Substitutions in an antibody Fv designed against a tail assembly chaperone

Target, the tail assembly chaperone: MAKLELDGREFDFNRVSTQDALKVKSAMMILANEKSSMQDYEKANQVLDDLAFKYLKVKNSDGNWLENIDEYAFSALFENEMAGIEIVAKFQERLKGFLNALPSFQTAEAKARLEK

Starting Fv: VH: EVQLVQSGAEVKKPGESLKISCKGSGYTFDWVAIAWVRQMPGKGLEWMGMILLVDSIIRYSPSFQGQVTISADKSITTAYLQWSSLKASDTAMYYCARTDYSIDFSLQYWGQGTLVTVSS VL: DIVMTQTPLSSPVTLGQPASISCRSSQSVLLFSSHDYLSWLQQRPGQPPRLLIYKVSNRASGVPDRFSGSGAGTDFTLKISRVEAEDVGVYYCMQSASRTDTFGGGTKVEIK

This is the structural model for those sequences.
């Protein structure tokens, strides 16, 4: 509910679907697992980035919310090199309660959810 | 469908000013960037800069910073590339290119080019 | 700026034979842990550039499947499985991961 802002631009996230929230949970489980391969880590990070940007919205100078922000448009709006990391961190933070309410599953299922 | 139509070829003398245009057709765009690309005779492609039409955010290649001005008029979906004082070394083909929002930053749509010739 | 180095500069190829073009970046073209922002363009004689491949390996609309891209880190490759007459032209890699985009120097593909 708190207003999110970075580099003087307000941002927020649209409501995340249950299917995509399960992918976020899956990615985070893989990243927390010391036995994951480097390839698994890379895939999990890619999924987190993709989903964070899928739900991201940013307020423009006219006060309107802009959606469907790809990584290039984001880099044009935010000159802070750490901005992408901060956006993904805030995305995970926003979902924390929802992710904790989702069903438990094992790492093998988590990998399957990320592969499609 | 997206089309980019550039203004016609120009023959100029050193010291003259010039403004060339790139007119897009299509929808109202939230996340459209128009890039300008130079190709000197017989040479490769050089990215000059771009304008993101939302909030008119402009970025220049360091090689072109202060050498040209990029601008746009969103009401007629037109981007501009402009010199205050042309040099013979500005003789080149100039392309505009537009991102396709659905395939990230790929320069999917290209104009036909504007040949600029600067000679005494 | 990220420097993009292409090899070879010229690739004369017999019709129906493969061609392979290499592009090396001076630093990572990975944006936000997500994707490598590496594209390939084709410029036929007398024509504007045309997008072939984006994000390393994705073919743009209308690009034949004889074109493929691969690579990771700083090393990327464009392959043409069987060169056709219409494939003559100059091929450029391009990175879009930094504040400024940069092109490779180009590789001329020609029929010998």
């Amino acid at each position: 509910m708190a207003k999110l802002e970075l580099d003087g631009r307000e941002f927020d996230f649209n409501r995340v679907s249950t299917q995509d929230a399960l992918k976020v949970k899956s990615a985070m489980m893989i990243l927390a697992n010391e036995k994951s391969s480097m390839q698994d880590y890379e895939k999990a990070n890619q999924v987190l980035d993709d989903l964070a940007f899928k739900y991201l919205k940013v307020k423009n100078s006219d006060g309107n919310w802009l959606e469907n922000i790809d990584e290039y448009a984001f880099s044009a709006l935010f000159e802070n090199e750490m901005a992408g990391i901060e956006i993904v961190a805030k995305f995970q933070e926003r979902l924390k309660g929802f992710l904790n309410a989702l069903p438990s599953f094992q790492t093998a299922e988590a990998k399957a959810r990320l592969e499609k | 469908e997206v089309q980019l139509v550039q203004s016609g070829a120009e023959v100029k003398k050193p010291g003259e000013s010039l403004k060339i245009s790139c007119k897009g057709s299509g929808y109202t765009f939230d996340w459209v960037a128009i890039a300008w690309v130079r190709q000197m005779p017989g040479k490769g492609l050089e990215w000059m800069g771009m304008i993101l039409l939302v909030d008119s955010i402009i970025r220049y290649s360091p090689s072109f910073q202060g050498q040209v001005t990029i601008s746009a008029d969103k009401s007629i979906t037109t981007a501009y590339l402009q010199w205050s004082s042309l040099k013979a070394s500005d003789t080149a083909m100039y392309y505009c290119a537009r991102t396709d929002y659905s395939i990230d930053f790929s320069l999917q749509y290209w104009g036909q080019g504007t040949l600029v010739t600067v000679s005494s | 700026d990220i420097v993009m180095t292409q090899t070879p500069l010229s690739s004369p190829v017999t019709l129906g034979q493969p061609a392979s073009i290499s592009c090396r970046s001076s630093q990572s073209v990975l944006l936000f842990s997500s994707h490598d922002y590496l594209s390939w363009l084709q410029q036929r004689p007398g024509q504007p550039p045309r997008l072939l491949i984006y994000k390393v390996s994705n073919r743009a609309s209308g690009v034949p499947d004889r074109f493929s891209g691969s690579g990771a880190g700083t090393d990327f490759t464009l392959k043409i499985s069987r060169v056709e007459a219409e494939d003559v032209g100059v091929y450029y890699c391009m990175q879009s991961a930094s504040r400024t985009d940069t092109f490779g120097g180009g590789t001329k593909v020609e029929i010998k």

The site spans two helical stretches of the target, around Asn45 to Lys54 and Glu71 to Leu77, with neighbouring strands and loops. Acidic residues, including Asp49, Asp70, Glu71 and Glu81, lie alongside nonpolar surfaces at Phe53, Leu66, Tyr72 and Leu77, and a strand contributes Arg9. Numbering is sequential along each chain and follows no antibody scheme.

The structures are computed, and each substitution's effect is inferred from the predicted interface rather than measured.

1. Heavy-chain p.Asp55His and p.Tyr101Asp are made together. Asp55, in CDR-H2, forms a salt bridge with target Arg9 and hydrogen-bonds to Ser61, while Tyr101, in CDR-H3, bonds to the target backbone at Glu67 and Asn68. With both introduced, the predicted verdict for binding is impairment, and the starting design stays the running best. The variant cannot be placed reliably, so its contacts are unknown. Losing the charge opposite Arg9 could be responsible, as could adding an acid near an acidic target loop.

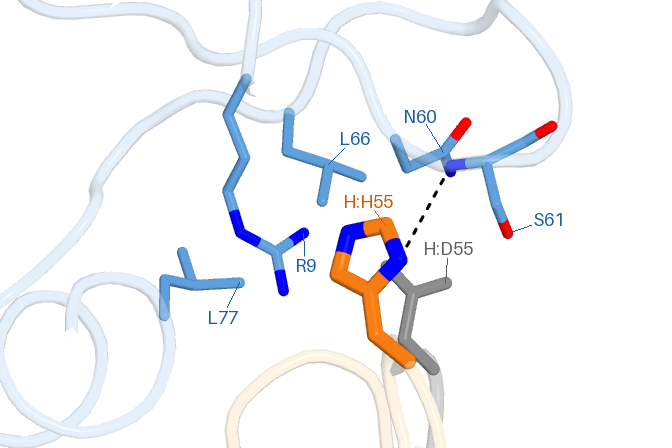
Heavy-chain p.Asp55His, with the old side chain gray, the new one orange, and target Arg9, Asn60, Ser61, Leu66 and Leu77 blue. These views use one predicted model apiece and draw its polar contacts as dashes; the text follows the consensus of the predictions, so the two can differ.

2. This step pairs heavy-chain p.Arg59Leu with light-chain p.Ser33Ala. Arg59, in CDR-H2, rests on target Ala76 and bonds to the Ser75 backbone. Ser33, in CDR-L1, bonds through its own backbone to target Asp49. The computed verdict on this entry is an impaired binder, and neither substitution is kept. No dependable structure emerges. Leucine cannot make arginine's side-chain hydrogen bond, and alanine may alter the loop's preferred shape, but their effects cannot be separated.

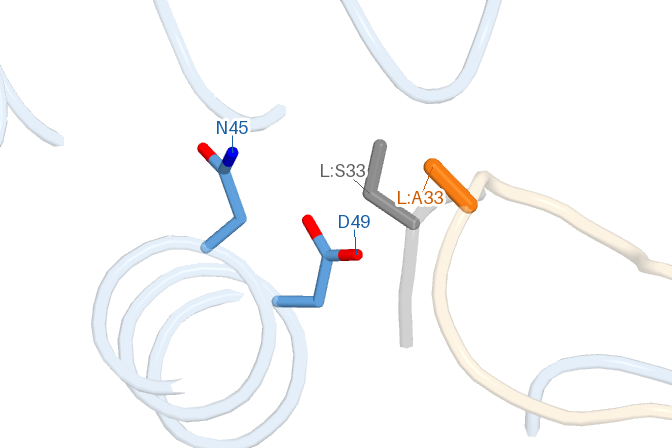
Light-chain p.Ser33Ala beside target Asn45 and Asp49.

3. Heavy-chain p.Ile57Val accompanies light-chain p.Tyr37Arg. Ile57, in CDR-H2, lies against target Leu77, and Tyr37, in CDR-L1, touches and hydrogen-bonds to target Glu71. Versus the running best, the pair is predicted to bind far better, and both are carried forward. Arg37 forms salt bridges with target Asp70 and Glu71 and lies along Tyr72, while Val57 only grazes the target. A positive charge between adjacent acids is an attractive explanation, although the smaller valine may also help the heavy chain settle.

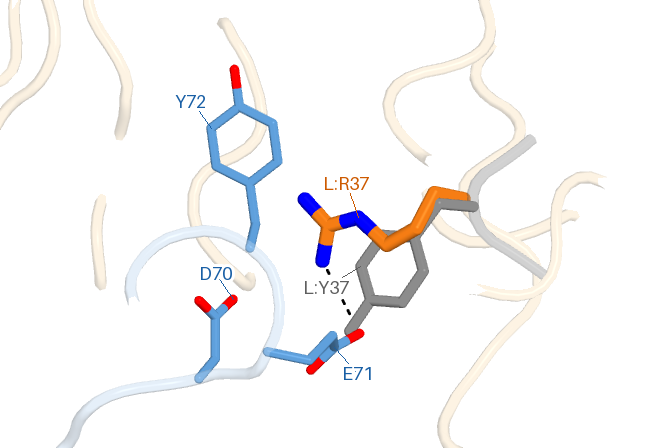
Light-chain p.Tyr37Arg with target Asp70, Glu71 and Tyr72.

4. Heavy-chain p.Asp55Ala is combined with light-chain p.Ser96Ala. Asp55 engages target Arg9, Asn60 and Ser61, and Ser96, in CDR-L3, touches target Tyr72. Modelled binding by this variant trails that of the running best by a wide margin, and it is dropped. Ala55 merely brushes Asn60, and Ala96 has no lasting contact. A methyl group cannot replace a carboxylate's salt bridge and hydrogen bonds, which probably explains part of the loss.

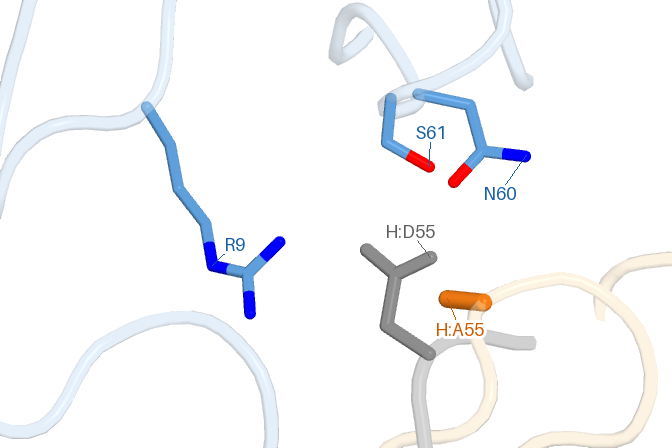
Heavy-chain p.Asp55Ala facing target Arg9, Asn60 and Ser61.

5. Heavy-chain p.Asp55Asn comes with light-chain p.Ser33Ile. Asp55 pairs with target Arg9, while Ser33 touches target Asn45 and bonds to Asp49. The variant's computed affinity appears far lower than that of the running best, which stands. Its position on the target is uncertain. Asparagine keeps aspartate's shape without the charge, so the result fits a need for an acid here, though the branched isoleucine could also disturb CDR-L1.

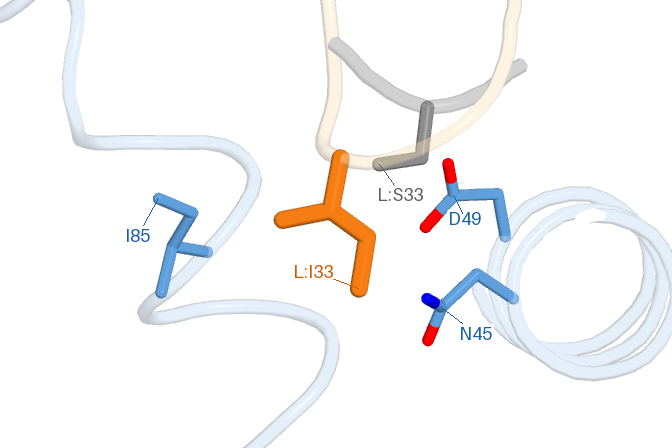
Light-chain p.Ser33Ile near target Asn45, Asp49 and Ile85.

6. Heavy-chain p.Val57Ile, a reversion, joins light-chain p.Val56Ala. Val57 skims target Arg9, Ala76 and Leu77, and Val56, in CDR-L2, makes no persistent contact. If these are applied, binding is expected to go down sharply, so neither is retained. Ile57 sits against Ala76 and Leu77, but hydrogen bonds from light-chain Ser34 to target Asp49 and light-chain His35 to target Asp50 disappear. The extra bulk may shift the Fv, or Ala56 may support the light-chain loops less well.

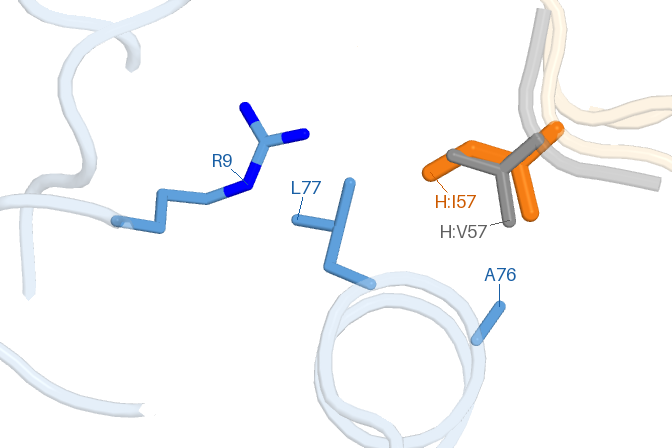
Heavy-chain p.Val57Ile among target Arg9, Ala76 and Leu77.

7. The substitutions are heavy-chain p.Arg59Lys and light-chain p.Ser34Val. Arg59 now bonds to the backbone of target Ala76, and Ser34, in CDR-L1, bonds to target Gln46 and Asp49 and touches Glu71. If they are introduced, the predicted verdict is severe impairment, leaving the running best unchanged. Lys59 trades the backbone bond for a salt bridge with target Glu79. Val34 meets target Asp49, Asp50 and Phe53, but both it and light-chain Ser33 stop hydrogen-bonding to Asp49. Covering acids with a nonpolar group plausibly costs more than the new bridge returns.

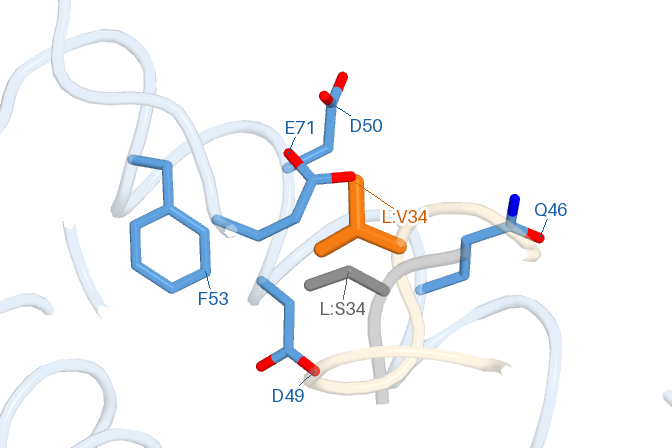
Light-chain p.Ser34Val with target Gln46, Asp49, Asp50, Phe53 and Glu71.

8. Heavy-chain p.Phe105His is paired with light-chain p.Arg37His. Phe105, in CDR-H3, covers target Asp70, Tyr72 and Ala73, and Arg37 bridges target Asp70 and Glu71. This entry is computed to be an impaired binder and is set aside. His105 has no stable contact, and His37 hydrogen-bonds to Glu71 without forming a salt bridge. Histidine is more polar than phenylalanine and, unlike arginine, short and mostly neutral, so it probably fills neither role.

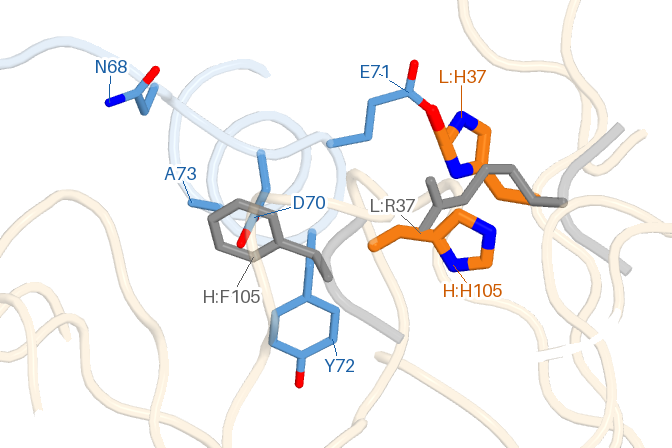
Light-chain p.Arg37His and heavy-chain p.Phe105His around target Asp70, Glu71, Tyr72 and Ala73.

9. Heavy-chain p.Ser106Gln accompanies the light-chain reversion p.Arg37Tyr. Ser106, in CDR-H3, has no regular target partner, whereas Arg37 engages target Asp70, Glu71 and Tyr72. Versus the running best, the variant is predicted to bind worse and is not kept. Gln106 likewise finds no partner, and Tyr37 only hydrogen-bonds to Glu71. This supports a preference for positive charge at light-chain position 37, although an indirect effect of Gln106 remains possible.

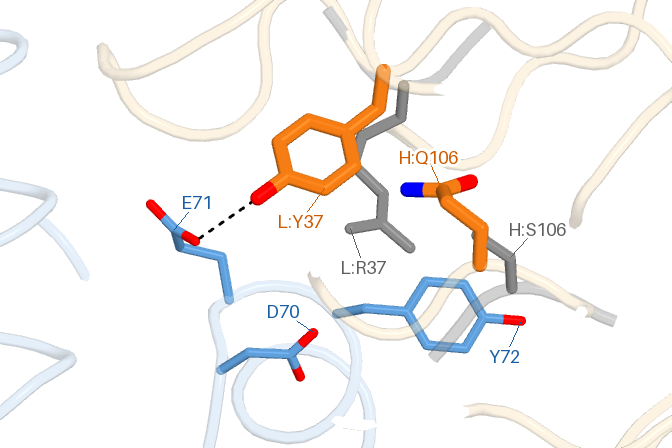
Light-chain p.Arg37Tyr and heavy-chain p.Ser106Gln with target Asp70, Glu71 and Tyr72.

10. Light-chain p.Ser33Arg and p.Asp101Ile are made together. Ser33 contacts target Asn45 and Asp49, and Asp101, in CDR-L3, lightly brushes target Tyr72. Predicted binding by the variant falls far behind that of the running best, and both are discarded. There is no trustworthy arrangement from which to read a cause. Alanine, isoleucine and arginine at position 33 all appear in poorly placed variants, hinting that serine suits this loop, but each comes with another substitution.

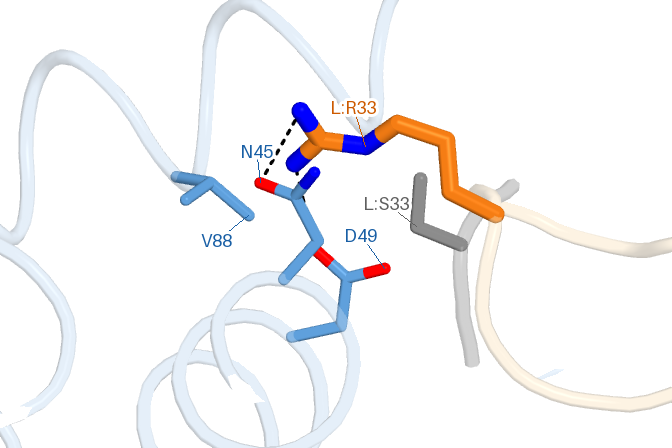
Light-chain p.Ser33Arg near target Asn45, Asp49 and Val88.

11. Heavy-chain p.Phe105Ile is combined with light-chain p.Val56Ala. Phe105 lies over target Asp70, Tyr72 and Ala73, while Val56 has no consistent contact. The modelled affinity seems far lower than that of the running best, which is retained. The binding geometry is unresolved. Isoleucine may fit poorly in a space shaped for a flat ring, but p.Val56Ala also features in the large loss at step 6 and may be harmful itself.

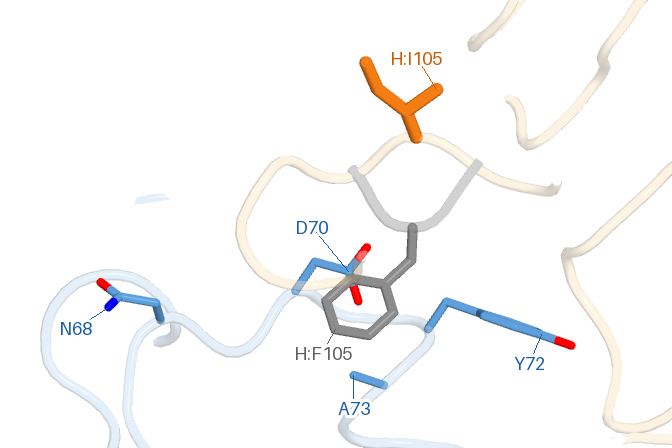
Heavy-chain p.Phe105Ile beside target Asn68, Asp70, Tyr72 and Ala73.

12. Heavy-chain p.Phe105Tyr joins light-chain p.Ser34Thr. Phe105 contacts target Asp70, Tyr72 and Ala73, and Ser34 bonds to target Gln46 and Asp49. If both are applied, predicted binding goes down steeply, and they are not adopted. Tyr105 retains only Tyr72. Thr34 reaches target Phe53 and bonds to Glu71, but light-chain positions 33 and 34 again lose their hydrogen bonds to Asp49. Threonine shares valine's branching, which suggests that position 34 needs to be small even when a hydroxyl is preserved.

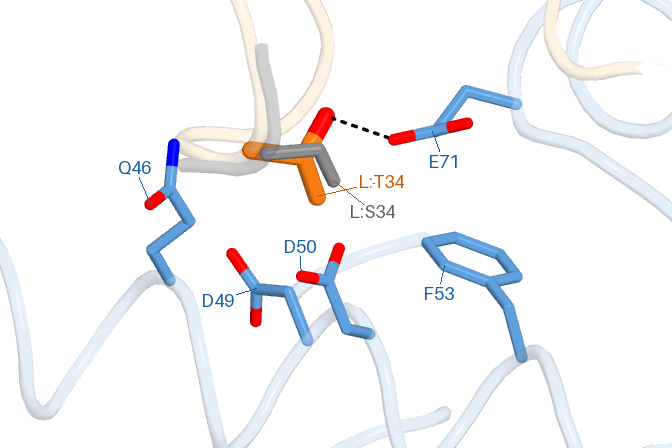
Light-chain p.Ser34Thr with target Gln46, Asp49, Asp50, Phe53 and Glu71.

13. This step makes heavy-chain p.Trp31Gln and p.Leu107Val. Trp31, in CDR-H1, rests against target Leu66, Ile69 and Leu77 and bonds to the Glu67 backbone. Leu107, in CDR-H3, has no sustained contact. With these introduced, the computed verdict for binding is improvement, and the variant becomes the running best. Gln31 keeps the backbone bond but gives up the nonpolar contacts, and Val107 gains none. The contacts do not readily explain the gain, though valine might act by adjusting CDR-H3.

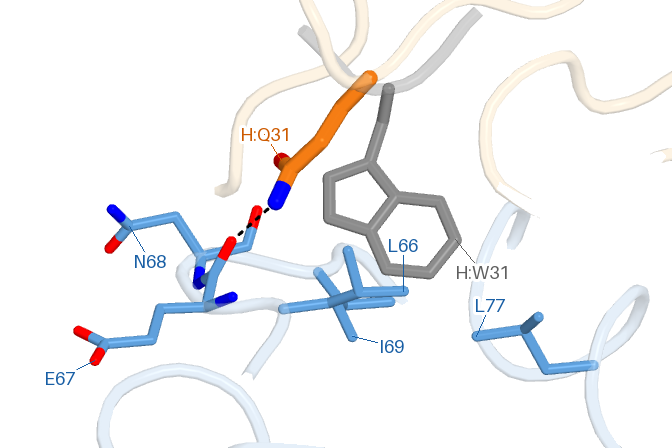
Heavy-chain p.Trp31Gln beside target Leu66, Glu67, Ile69 and Leu77.

14. The heavy-chain reversion p.Gln31Trp comes with light-chain p.Thr100Pro. Gln31 bonds to the backbone of target Glu67, and Thr100, in CDR-L3, has no regular target partner. The prediction for this entry is an improved binder, and both are carried forward. Trp31 keeps the bond and nestles against target Val58, Leu66, Ile69 and Ala73. Pro100 makes no lasting contact but may stiffen its loop. Since this design differs from that of step 3 only by heavy-chain Val107 and light-chain Pro100, those two jointly help, presumably indirectly.

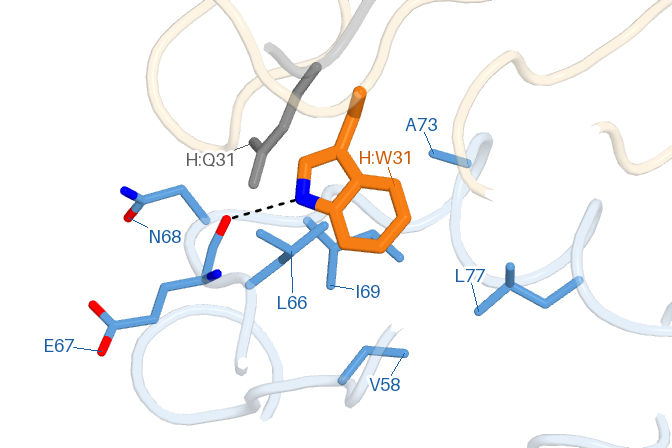
Heavy-chain p.Gln31Trp among target Val58, Leu66, Glu67, Ile69 and Ala73.

15. Light-chain p.Arg37Trp is paired with light-chain p.Ser98Phe. Arg37 bridges target Asp70 and Glu71, and Ser98, in CDR-L3, hydrogen-bonds to target Glu81. Versus the running best, the pair is expected to bind far worse and is dropped. Trp37 still touches Glu71 and Tyr72 and bonds to Glu71, while Phe98 simply leans on Glu81. The rings preserve contact, but probably cannot make up for the salt bridges and hydrogen bond that these acids lose.

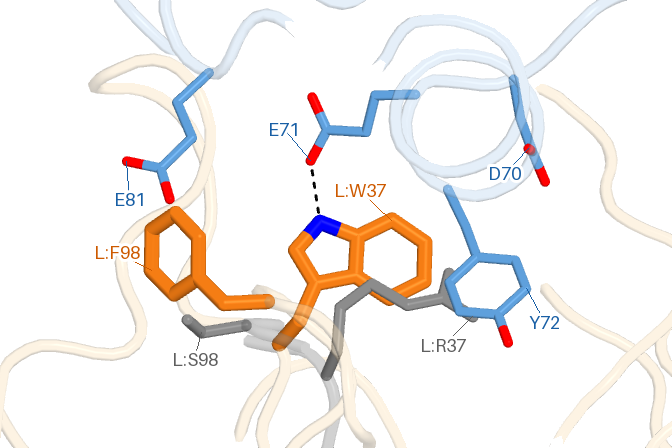
Light-chain p.Arg37Trp and p.Ser98Phe with target Asp70, Glu71, Tyr72 and Glu81.

16. Heavy-chain p.Asp30Asn accompanies light-chain p.Arg99Ser. Asp30, in CDR-H1, touches target Leu66. Arg99, in CDR-L3, bonds to the target backbone at Ser75, Phe78 and Glu79, and through its own backbone to Glu81. Computed binding by the variant trails that of the running best, so neither is kept. Asn30 makes only glancing contact, and Ser99 has no firm hold on the target. Serine is probably too short to reach the carbonyls at the helix end, though Asn30 may share responsibility.

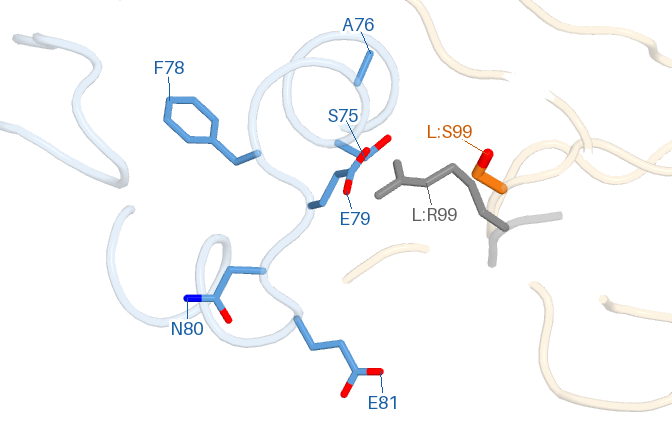
Light-chain p.Arg99Ser near target Ser75, Phe78, Glu79 and Glu81.

The best design overall comes from step 14 and carries heavy-chain p.Ile57Val and p.Leu107Val with light-chain p.Tyr37Arg and p.Thr100Pro. It is predicted to bind far better than the starting Fv, and its interface is modelled with confidence.

Final Fv: VH: EVQLVQSGAEVKKPGESLKISCKGSGYTFDWVAIAWVRQMPGKGLEWMGMILLVDSVIRYSPSFQGQVTISADKSITTAYLQWSSLKASDTAMYYCARTDYSIDFSVQYWGQGTLVTVSS VL: DIVMTQTPLSSPVTLGQPASISCRSSQSVLLFSSHDRLSWLQQRPGQPPRLLIYKVSNRASGVPDRFSGSGAGTDFTLKISRVEAEDVGVYYCMQSASRPDTFGGGTKVEIK

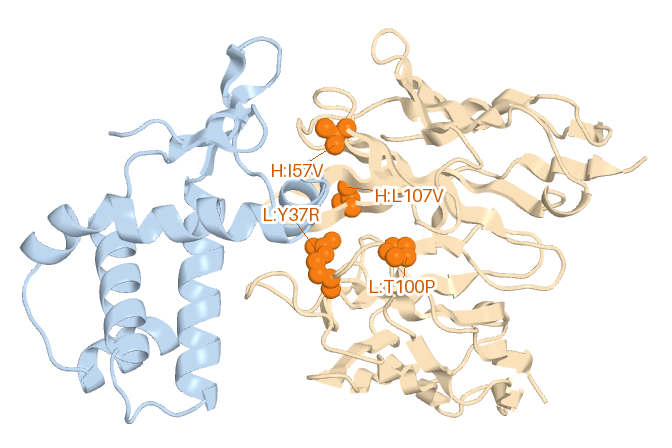
The whole final complex, with the target pale blue, the binder pale orange and the side chains that differ from the start as orange spheres.

Because every step changes two residues, preferences at single positions remain inferences. The predictions most consistently favor matched charges: arginine at light-chain 37 against target Asp70 and Glu71, and aspartate at heavy-chain 55 against target Arg9 and Ser61. They also favor small serines at light-chain 33 and 34 beside target Gln46 and Asp49, a hydroxyl at light-chain 98 for target Glu81, and arginine at light-chain 99 to reach the target backbone.

Nonpolar contact comes from heavy-chain Trp31 around target Leu66, heavy-chain Leu52 and a compact Val57 at target Leu77, heavy-chain Tyr101 at target Tyr72, and light-chain Phe32 among target Phe53, Phe74 and Ile85. Behind the contact surface, the predictions favor heavy-chain Val107 together with light-chain Pro100. They also support keeping light-chain Val56 and heavy-chain Phe105, although neither is among the final contacts.

The changes to avoid, on these predictions, are neutralizing either side chain in those charge pairs, putting branched residues at light-chain 33 or 34, and replacing the polar partners of the target's acids with bulky rings.